Engineer: The target is a restriction endonuclease from Megamonas, possibly just one domain of it: MKTYIECKYWNSNKTIGREEIQKLAGAAMMDGVKNAIFITTSTYNENAFETARALNKNGFNINLWTTKDLLAFINK

The starting binder is an antibody Fv: VH: EVKLQESGPSLVKPSQTLSLTCSVTGDSVSSDHWSWIRQFPGNRLEYMGFVYSDGVTVYNPSLKSRISITRDTSKNQYYLDLNSVTTEDTAVYYCANLDGTYWGQGTTVTVSS VL: DIELTQSPATLSVTPGNSVSISCRASQSNPDVIIKADKFWYQQKSHESPRLLIKYATTLESGIPSRFSGSGSGTDFTLSINSVETEDLAVYFCQQSGILVPTFGGGTKLEIK

In silico complex, binder last:
């Protein structure tokens, strides 16, 4: 089972929006991949979450993480 | 104009803690994400870790038990503490903002008996 | 973990000629495809690194237009069109990792 991981805006205060999520999903679809994880050192806006939810209703498994989320997860 | 300046000892003995200061001028330490990067003899660069504008830290897993990055917003400084150093920690240490647009001049630290 | 392999390790060039430096991210698990932001730095002797290219293709402010970046996925390239003597330096690629960025091993550009 293949998984796409995108690390984006690592060195930026810029928020991740719909466009970036759509690009990740498009790249994954072209390779027949439904599992994708976005990881950023910044944050996601509401439109990014809406886009991930819509994609997930249509057979994707998109996960939006921040580096802080990842740290909290691994430190449990 | 944002400027970064490293300060601290140039010689540290094995098993001691290496402590460095980065002084930031031209921006607030709470308005960006700030990192420590080191360069070993032979040019290899290693990203050690960074601190978010809100104080949360992220460390290179290879250093996680030995590294601490802290800051003092009233002095507009952030710090590196690296515990239990060995000669393999001899390097030039840089402070930089996370996106790499601003770097300090670097400070050479030698770990030697 | 992501390892970056830069090639070549050393380039020697006559001023006015063009060069390319490549960087390749390792793919240790064929079931995991990692896409991350890509950067290029220049480091002259006794200086700190200087950001040249951010996000693979975007020229940093104040950097001469003879520098350019290209590539996607696991491979990316720094090109210097019409090398000048002031371009004598070591060049590093960098890529965002899952927690912290990683650097390539460097390419020394020598001027004949």
């Amino acid at each position: 089972m293949k998984t796409y991981i995108e690390c984006k805006y690592w060195n930026s205060n810029k928020t991740i929006g719909r466009e970036e999520i759509q690009k990740l999903a498009g790249a994954a679809m072209m390779d027949g991949v439904k599992n994708a994880i976005f990881i950023t050192t910044s944050t996601y806006n509401e439109n990014a979450f809406e886009t991930a939810r819509a994609l997930n209703k249509n057979g994707f498994n998109i996960n939006l993480w921040t580096t802080k989320d990842l740290l909290a997860f691994i430190n449990k | 104009e944002v400027k970064l300046q490293e300060s601290g000892p140039s010689l540290v003995k094995p098993s001691q803690t290496l402590s460095l200061t980065c002084s930031v001028t031209g921006d607030s330490v709470s308005s960006d994400h700030w990192s420590w990067i080191r360069q070993f003899p032979g040019n290899r660069l290693e990203y050690m870790g960074f601190v978010y504008s809100d104080g949360v830290t992220v460390y290179n897993p290879s250093l996680k038990s030995r590294i601490s990055i802290t800051r003092d917003t009233s002095k507009n400084q952030y710090y590196l503490d690296l515990n239990s150093v060995t000669t393999e920690d001899t390097a030039v240490y840089y402070c930089a903002n996370l996106d790499g647009t601003y770097w300090g001049q670097g400070t050479t630290v030698t770990v030697s008996s | 973990d992501i390892e970056l392999t830069q090639s070549p390790a050393t380039l020697s060039v006559t001023p006015g000629n063009s060069v390319s430096i490549s960087c390749r991210a390792s793919q240790s698990n064929p079931d995991v495809i990692i896409k991350a932001d890509k950067f290029w730095y220049q480091q002259k002797s006794h200086e700190s690194p200087r950001l040249l290219i951010k996000y693979a293709t975007t020229l940093e402010s104040g950097i001469p237009s003879r520098f350019s970046g290209s590539g996607s996925g696991t491979d990316f390239t720094l090109s210097i069109n019409s090398v000048e003597t002031e371009d004598l330096a070591v060049y590093f690629c960098q890529q965002s990792g899952i927690l912290v960025p990683t650097f390539g091993g460097g390419t020394k550009l020598e001027i004949k």

How does it sit?

Analyst: Every structure and binding effect here is a computed estimate, with no experiment behind it. Binder residues carry H: or L: for the heavy or light chain, numbered sequentially along each, and target residues have no prefix.

CDR-L1 lies along a target strand, with L:D31, L:I33, L:K35 and L:D37 making backbone hydrogen bonds to T3, I5 and C7. L:D37 also forms a salt bridge with K8. From CDR-H2, H:Y52 meets T41 and K68, H:D54 pairs with the charge of K68, and H:V58 rests against the helix at T67 and L71. L:L99 covers L70 and L71, while H:D99 touches N11.

Engineer: What does the first round, H:D99H+L:P101W in CDR-H3 and CDR-L3, do?

Analyst: It ranks better and becomes the parent, the design that subsequent replacements build on. H:H99 trades the aspartate's contact with N11 for packing against Y9 and a hydrogen bond to its backbone. L:W101 also reaches Y9, where proline had no lasting contact. The pose shifts: H:H33 gains hydrogen bonds to W10 and T41, while CDR-H2 loses packing against K68. Surrounding the tyrosine with rings plausibly helps, though this round cannot divide the credit.

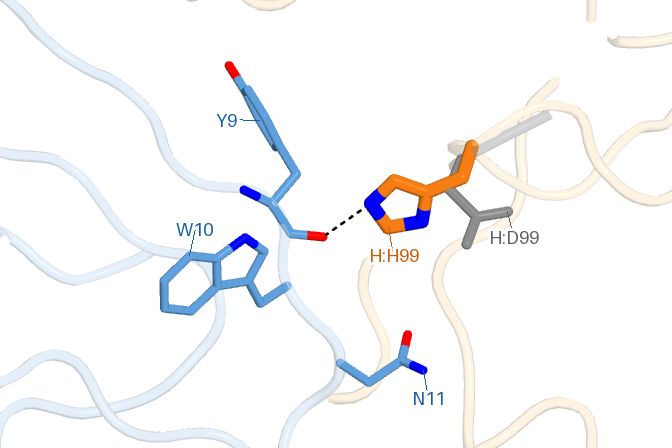
H:D99H near Y9, W10 and N11, with the old binder laid onto the new pose, the old side chain gray, the new one orange and target residues blue. These views use one predicted model apiece and draw its polar contacts as dashes; the description keeps to bonds found in a majority of the models.

Engineer: What about L:P30L+L:V32R in CDR-L1?

Analyst: That ranks far worse, and no reliable binding pose emerges. In the parent, L:P30 grazes K2 and L:V32 lies against I5. Arginine may suit that nonpolar neighbor poorly, or losing proline may loosen the loop.

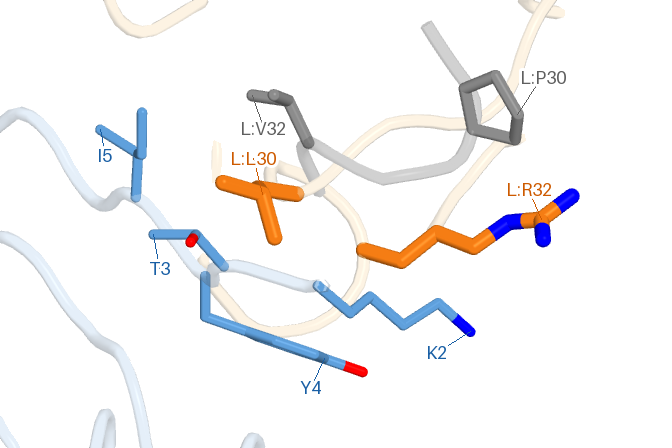
L:P30L+L:V32R laid onto the parent's pose, beside K2, T3, Y4 and I5.

Engineer: And H:H33Y+H:V58F, in CDR-H1 and CDR-H2?

Analyst: Predicted affinity falls. Histidine hydrogen-bonds to T41 and the W10 backbone, whereas tyrosine bonds to the T41 backbone and loses W10. H:F58 reaches L71, where valine only brushed L70, but H:Y52 loses its packing against Y9, T41 and T67. The larger rings may be displacing that neighbor.

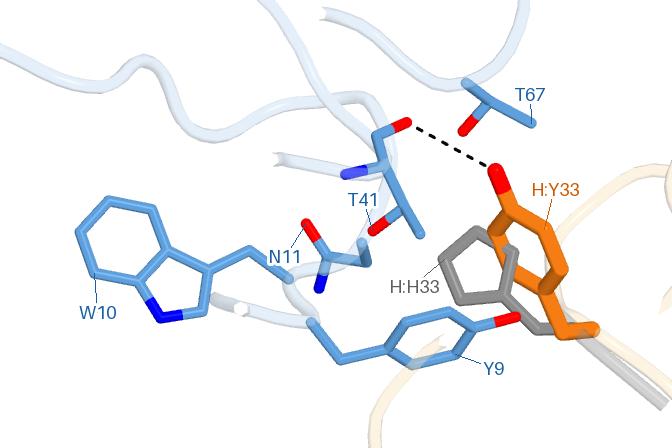
H:H33Y with Y9, W10, N11, T41 and T67.

Engineer: What happens when L:W101P restores the original proline?

Analyst: The design ranks far lower, with no dependable pose. Proline takes away the broad indole surface that lies against Y9. Because this replacement comes alone, it shows that the parent depends on the tryptophan, although it leaves the contribution of H:H99 open.

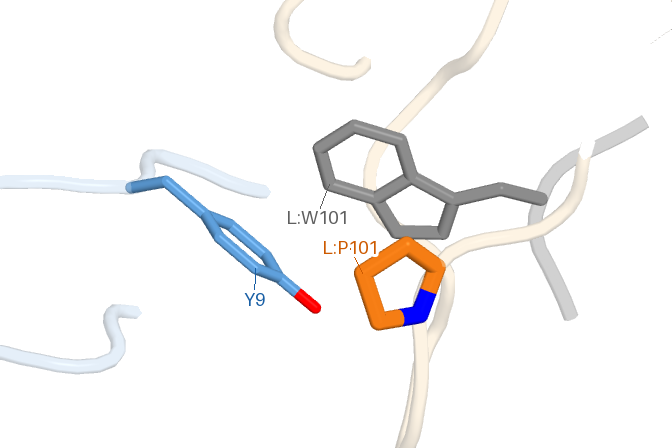
L:W101P beside Y9.

Engineer: How does H:D54E+L:G97N fare, in CDR-H2 and CDR-L3?

Analyst: Far worse in rank, and its placement is uncertain. The parent's H:D54 hydrogen-bonds to T67, and the backbone of L:G97 bonds to Y9. Glutamate may overshoot its partner, or a side chain may not fit where glycine approaches the target so closely.

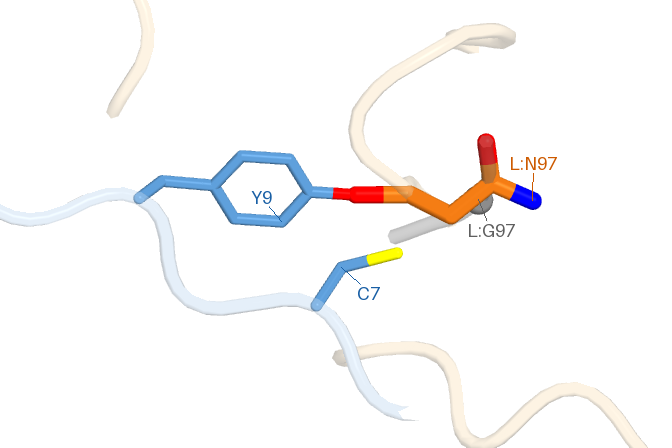
L:G97N with C7 and Y9.

Engineer: And L:K35A+L:G97S, in CDR-L1 and CDR-L3?

Analyst: Predicted affinity falls sharply, and no convincing complex forms. L:K35 pairs with the I5 backbone and lies against E6 and A27, a reach that alanine lacks. Serine again replaces the glycine beside Y9. That repetition makes glycine look important, but each loss comes with another replacement, so it remains a suspicion.

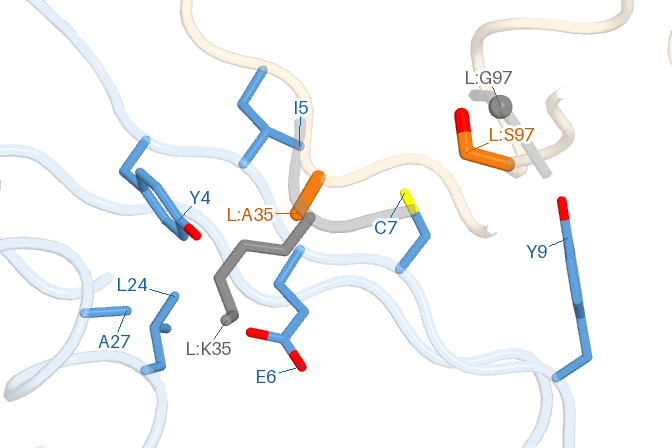
L:K35A+L:G97S among Y4, I5, E6, C7, Y9, L24 and A27.

Engineer: What comes of H:Y52L+L:S96N, in CDR-H2 and CDR-L3?

Analyst: It ranks higher, and both replacements carry forward. H:L52 keeps the tyrosine's packing against T41 and T67 but gives up Y9, which H:F50 now meets. L:N96 hydrogen-bonds to the C7 backbone, where serine only skimmed Y9, and the L:I98 backbone gains a bond to Y9. H:H33 loses some packing against T41. A smaller residue making room and a longer polar one reaching the strand could each contribute.

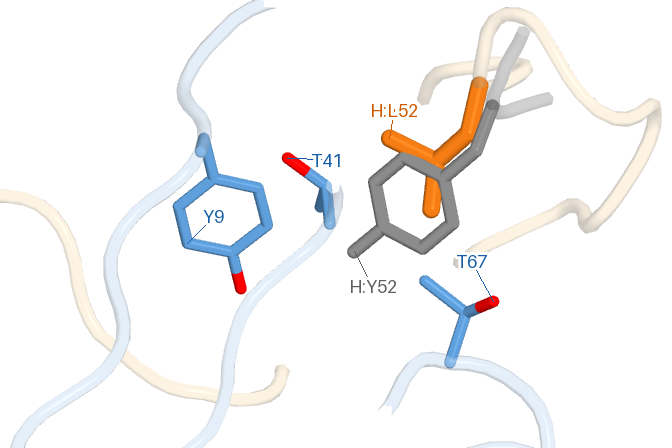
H:Y52L with Y9, T41 and T67.

Engineer: What about H:L98S+L:I33N, in CDR-H3 and CDR-L1?

Analyst: The pair ranks far below the parent and cannot be placed with confidence. H:L98 normally rests against Y9, while L:I33 covers K2 and Y4 and pairs with the backbone of T3 and I5. Both replacements exchange nonpolar bulk for polar groups, probably weakening that packing. Asparagine also favors strand geometry less than isoleucine does.

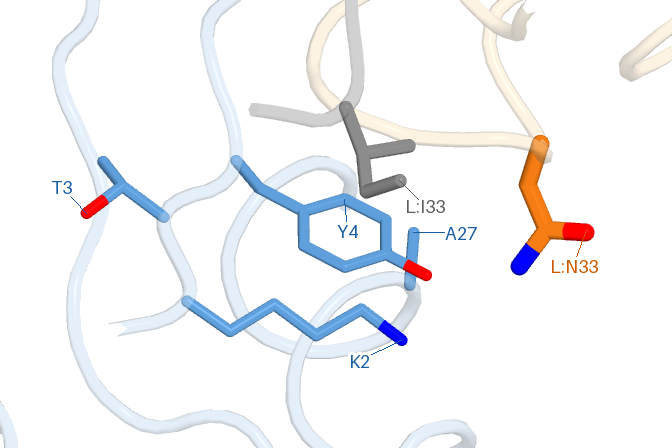
L:I33N laid onto the parent's pose, near K2, T3, Y4 and A27.

Engineer: How does H:H33P do by itself?

Analyst: It ranks lower. Histidine touches Y9 and hydrogen-bonds to T41 and the backbone of Y9 and W10. Proline has no polar side chain and only brushes W10 and N11. Elsewhere H:D54 regains its salt bridge with K68, while L:K35 loses one with E6. Together with the tyrosine variant, this suggests that a compact, hydrogen-bonding ring suits the position.

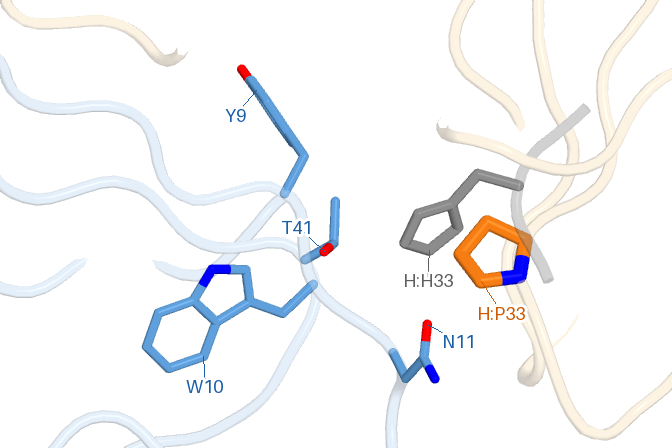
H:H33P with Y9, W10, N11 and T41.

Engineer: And H:S30T, also in CDR-H1?

Analyst: The ranking is essentially unchanged, so the parent keeps serine. Neither residue holds a contact with the target, and the extra methyl group apparently has nothing to meet.

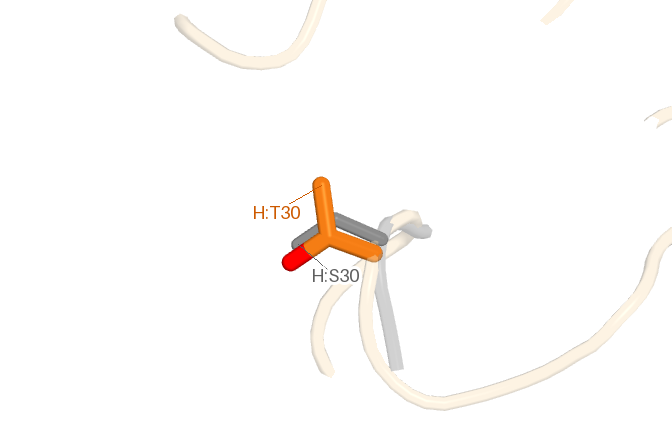
H:S30T, with no target residue close enough to draw.

Engineer: What does H:V58E+L:V32T do?

Analyst: It ranks much worse and yields no trustworthy pose. H:V58 sits at the edge of I74, and L:V32 lies against I5. Putting a charge or a hydroxyl beside these isoleucines may cost hydration without supplying a partner. Both variants with a more polar L:32 fare badly, though neither isolates it.

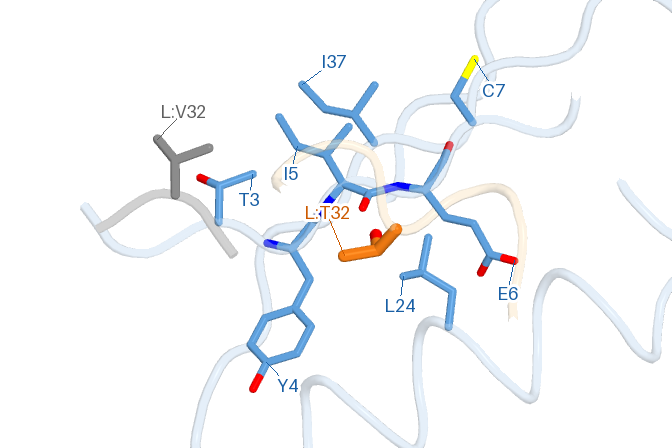
L:V32T laid onto the parent's pose, with T3, Y4, I5, E6, C7, L24 and I37.

Engineer: And H:L98G+L:D37L, in CDR-H3 and CDR-L1?

Analyst: Predicted affinity drops steeply, with no settled pose. Glycine removes the side chain that meets Y9. L:D37 sits near the like charge of E6, but it also forms the salt bridge with K8, which leucine cannot make. Either loss could be responsible.

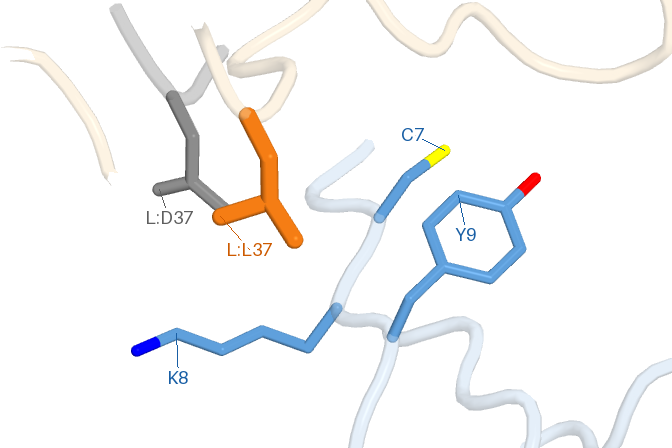
L:D37L beside C7, K8 and Y9.

Engineer: What about H:F50I+L:D37F, in CDR-H2 and CDR-L1?

Analyst: This ranks far lower. H:I50 loses the phenylalanine's contact with Y9. L:F37 still lies against K8 and avoids the repulsion from E6, but the salt bridge is gone. So are the L:K35 bridge to E6 and the L:I98 bond to Y9. New packing elsewhere against Y4, W10 and T41 apparently does not compensate.

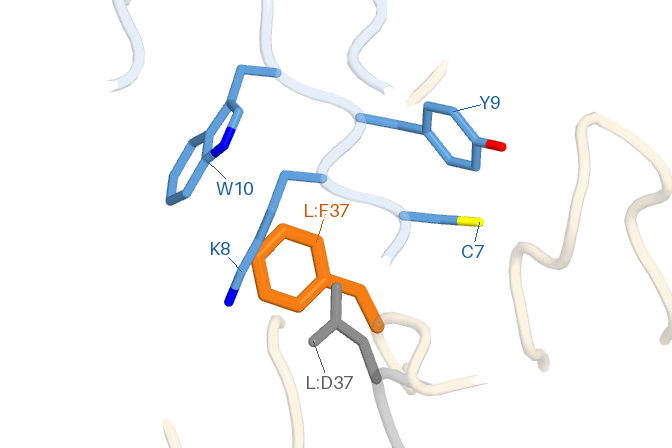
L:D37F with C7, K8, Y9 and W10.

Engineer: How does L:Y55F in CDR-L2 compare?

Analyst: It ranks about level with the parent and is not kept. Both rings make only glancing contact with W10, so the hydroxyl seems to contribute little.

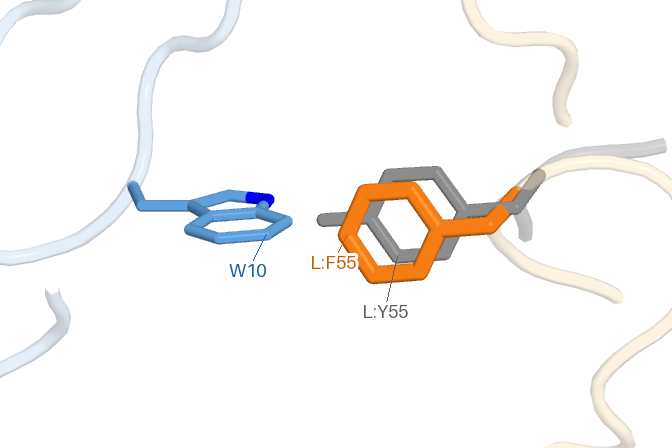
L:Y55F beside W10.

Engineer: And L:K35M in CDR-L1?

Analyst: Predicted affinity rises, and methionine joins the parent. It keeps the backbone pairing with I5 and the contacts with E6 and A27, and adds Y4 and L24. The lysine's salt bridge with E6 is lost. Since this replacement is isolated, filling the largely nonpolar space between strand and helix seems worth more than that charge pair.

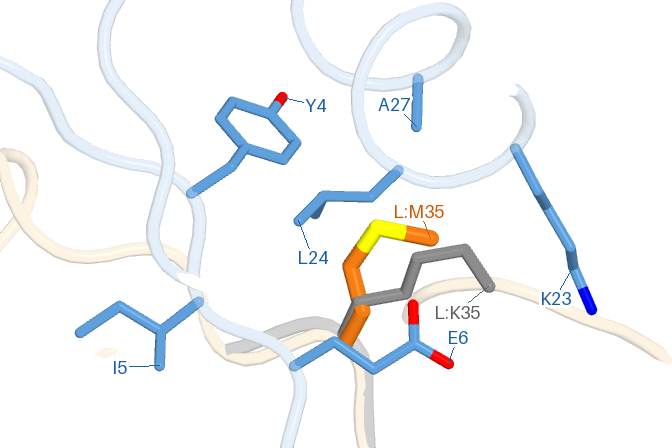
L:K35M among Y4, I5, E6, K23, L24 and A27.

Engineer: What follows from H:L52P+L:I98D, in CDR-H2 and CDR-L3?

Analyst: A far lower rank. H:P52 loses the leucine's contacts with T41 and T67. L:I98 lies against I5 and bonds to Y9 through its backbone, whereas aspartate only grazes C7 and Y9. L:M35 also slips off L24. Proline may distort its loop, and a carboxylate probably suits the nonpolar surroundings of L:98 poorly.

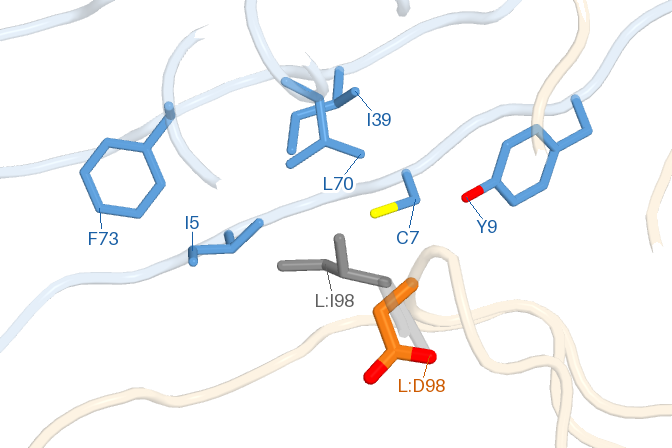
L:I98D with I5, C7, Y9, I39, L70 and F73.

Engineer: And H:D32G in CDR-H1?

Analyst: It ranks worse. Aspartate has only a faint contact with N11 and glycine has none, which hardly explains the result. Added flexibility next to H:H33 is one possibility.

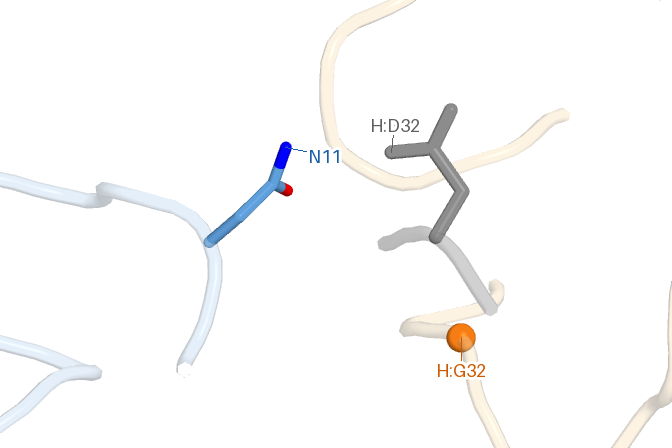
H:D32G near N11.

Engineer: Which design comes out best overall?

Analyst: The one carrying H:Y52L+H:D99H+L:K35M+L:S96N+L:P101W. It ranks far better than the start, and its modelled interface is moderately confident.

Its sequence is: VH: EVKLQESGPSLVKPSQTLSLTCSVTGDSVSSDHWSWIRQFPGNRLEYMGFVLSDGVTVYNPSLKSRISITRDTSKNQYYLDLNSVTTEDTAVYYCANLHGTYWGQGTTVTVSS VL: DIELTQSPATLSVTPGNSVSISCRASQSNPDVIIMADKFWYQQKSHESPRLLIKYATTLESGIPSRFSGSGSGTDFTLSINSVETEDLAVYFCQQNGILVWTFGGGTKLEIK

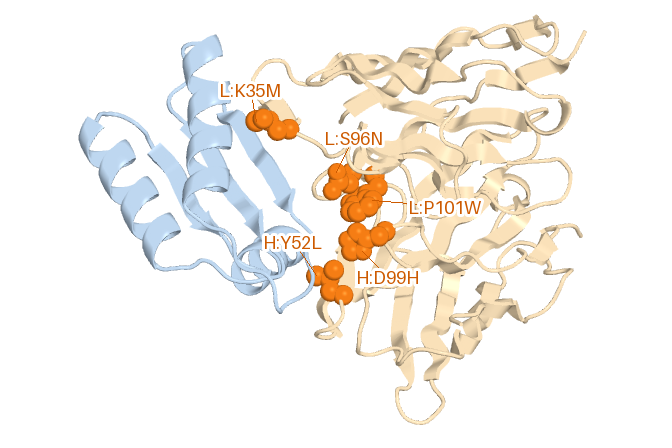
The whole final complex, with the target pale blue, the binder pale orange and side chains that differ from the start as orange spheres.

Engineer: What does this target want from a binder?

Analyst: The predictions favor a loop that pairs backbone to backbone with T3 and I5, here through L:D31, L:I33 and L:M35. Nonpolar side chains suit that stretch, most clearly the long, flexible methionine reaching Y4, L24 and A27. An acid at L:37 appears useful for K8, even with E6 nearby.

They also favor enclosing Y9. The evidence is strongest for tryptophan at L:101, accompanied by H:F50, H:L98 and hydrogen bonds from H:H99 and the L:I98 backbone. Histidine suits H:33 beside that loop. Modest hydrophobic residues at H:52, H:56, H:58 and L:99 cover T41 and the helix at T67, L71 and I74.

The predictions disfavor proline at L:101 or H:33 and glycine at H:32. More tentatively, because those replacements come in pairs, they argue against polar groups at L:32, L:33 or L:98, shrinking H:L98, removing the acid at L:37, or adding a side chain at L:G97.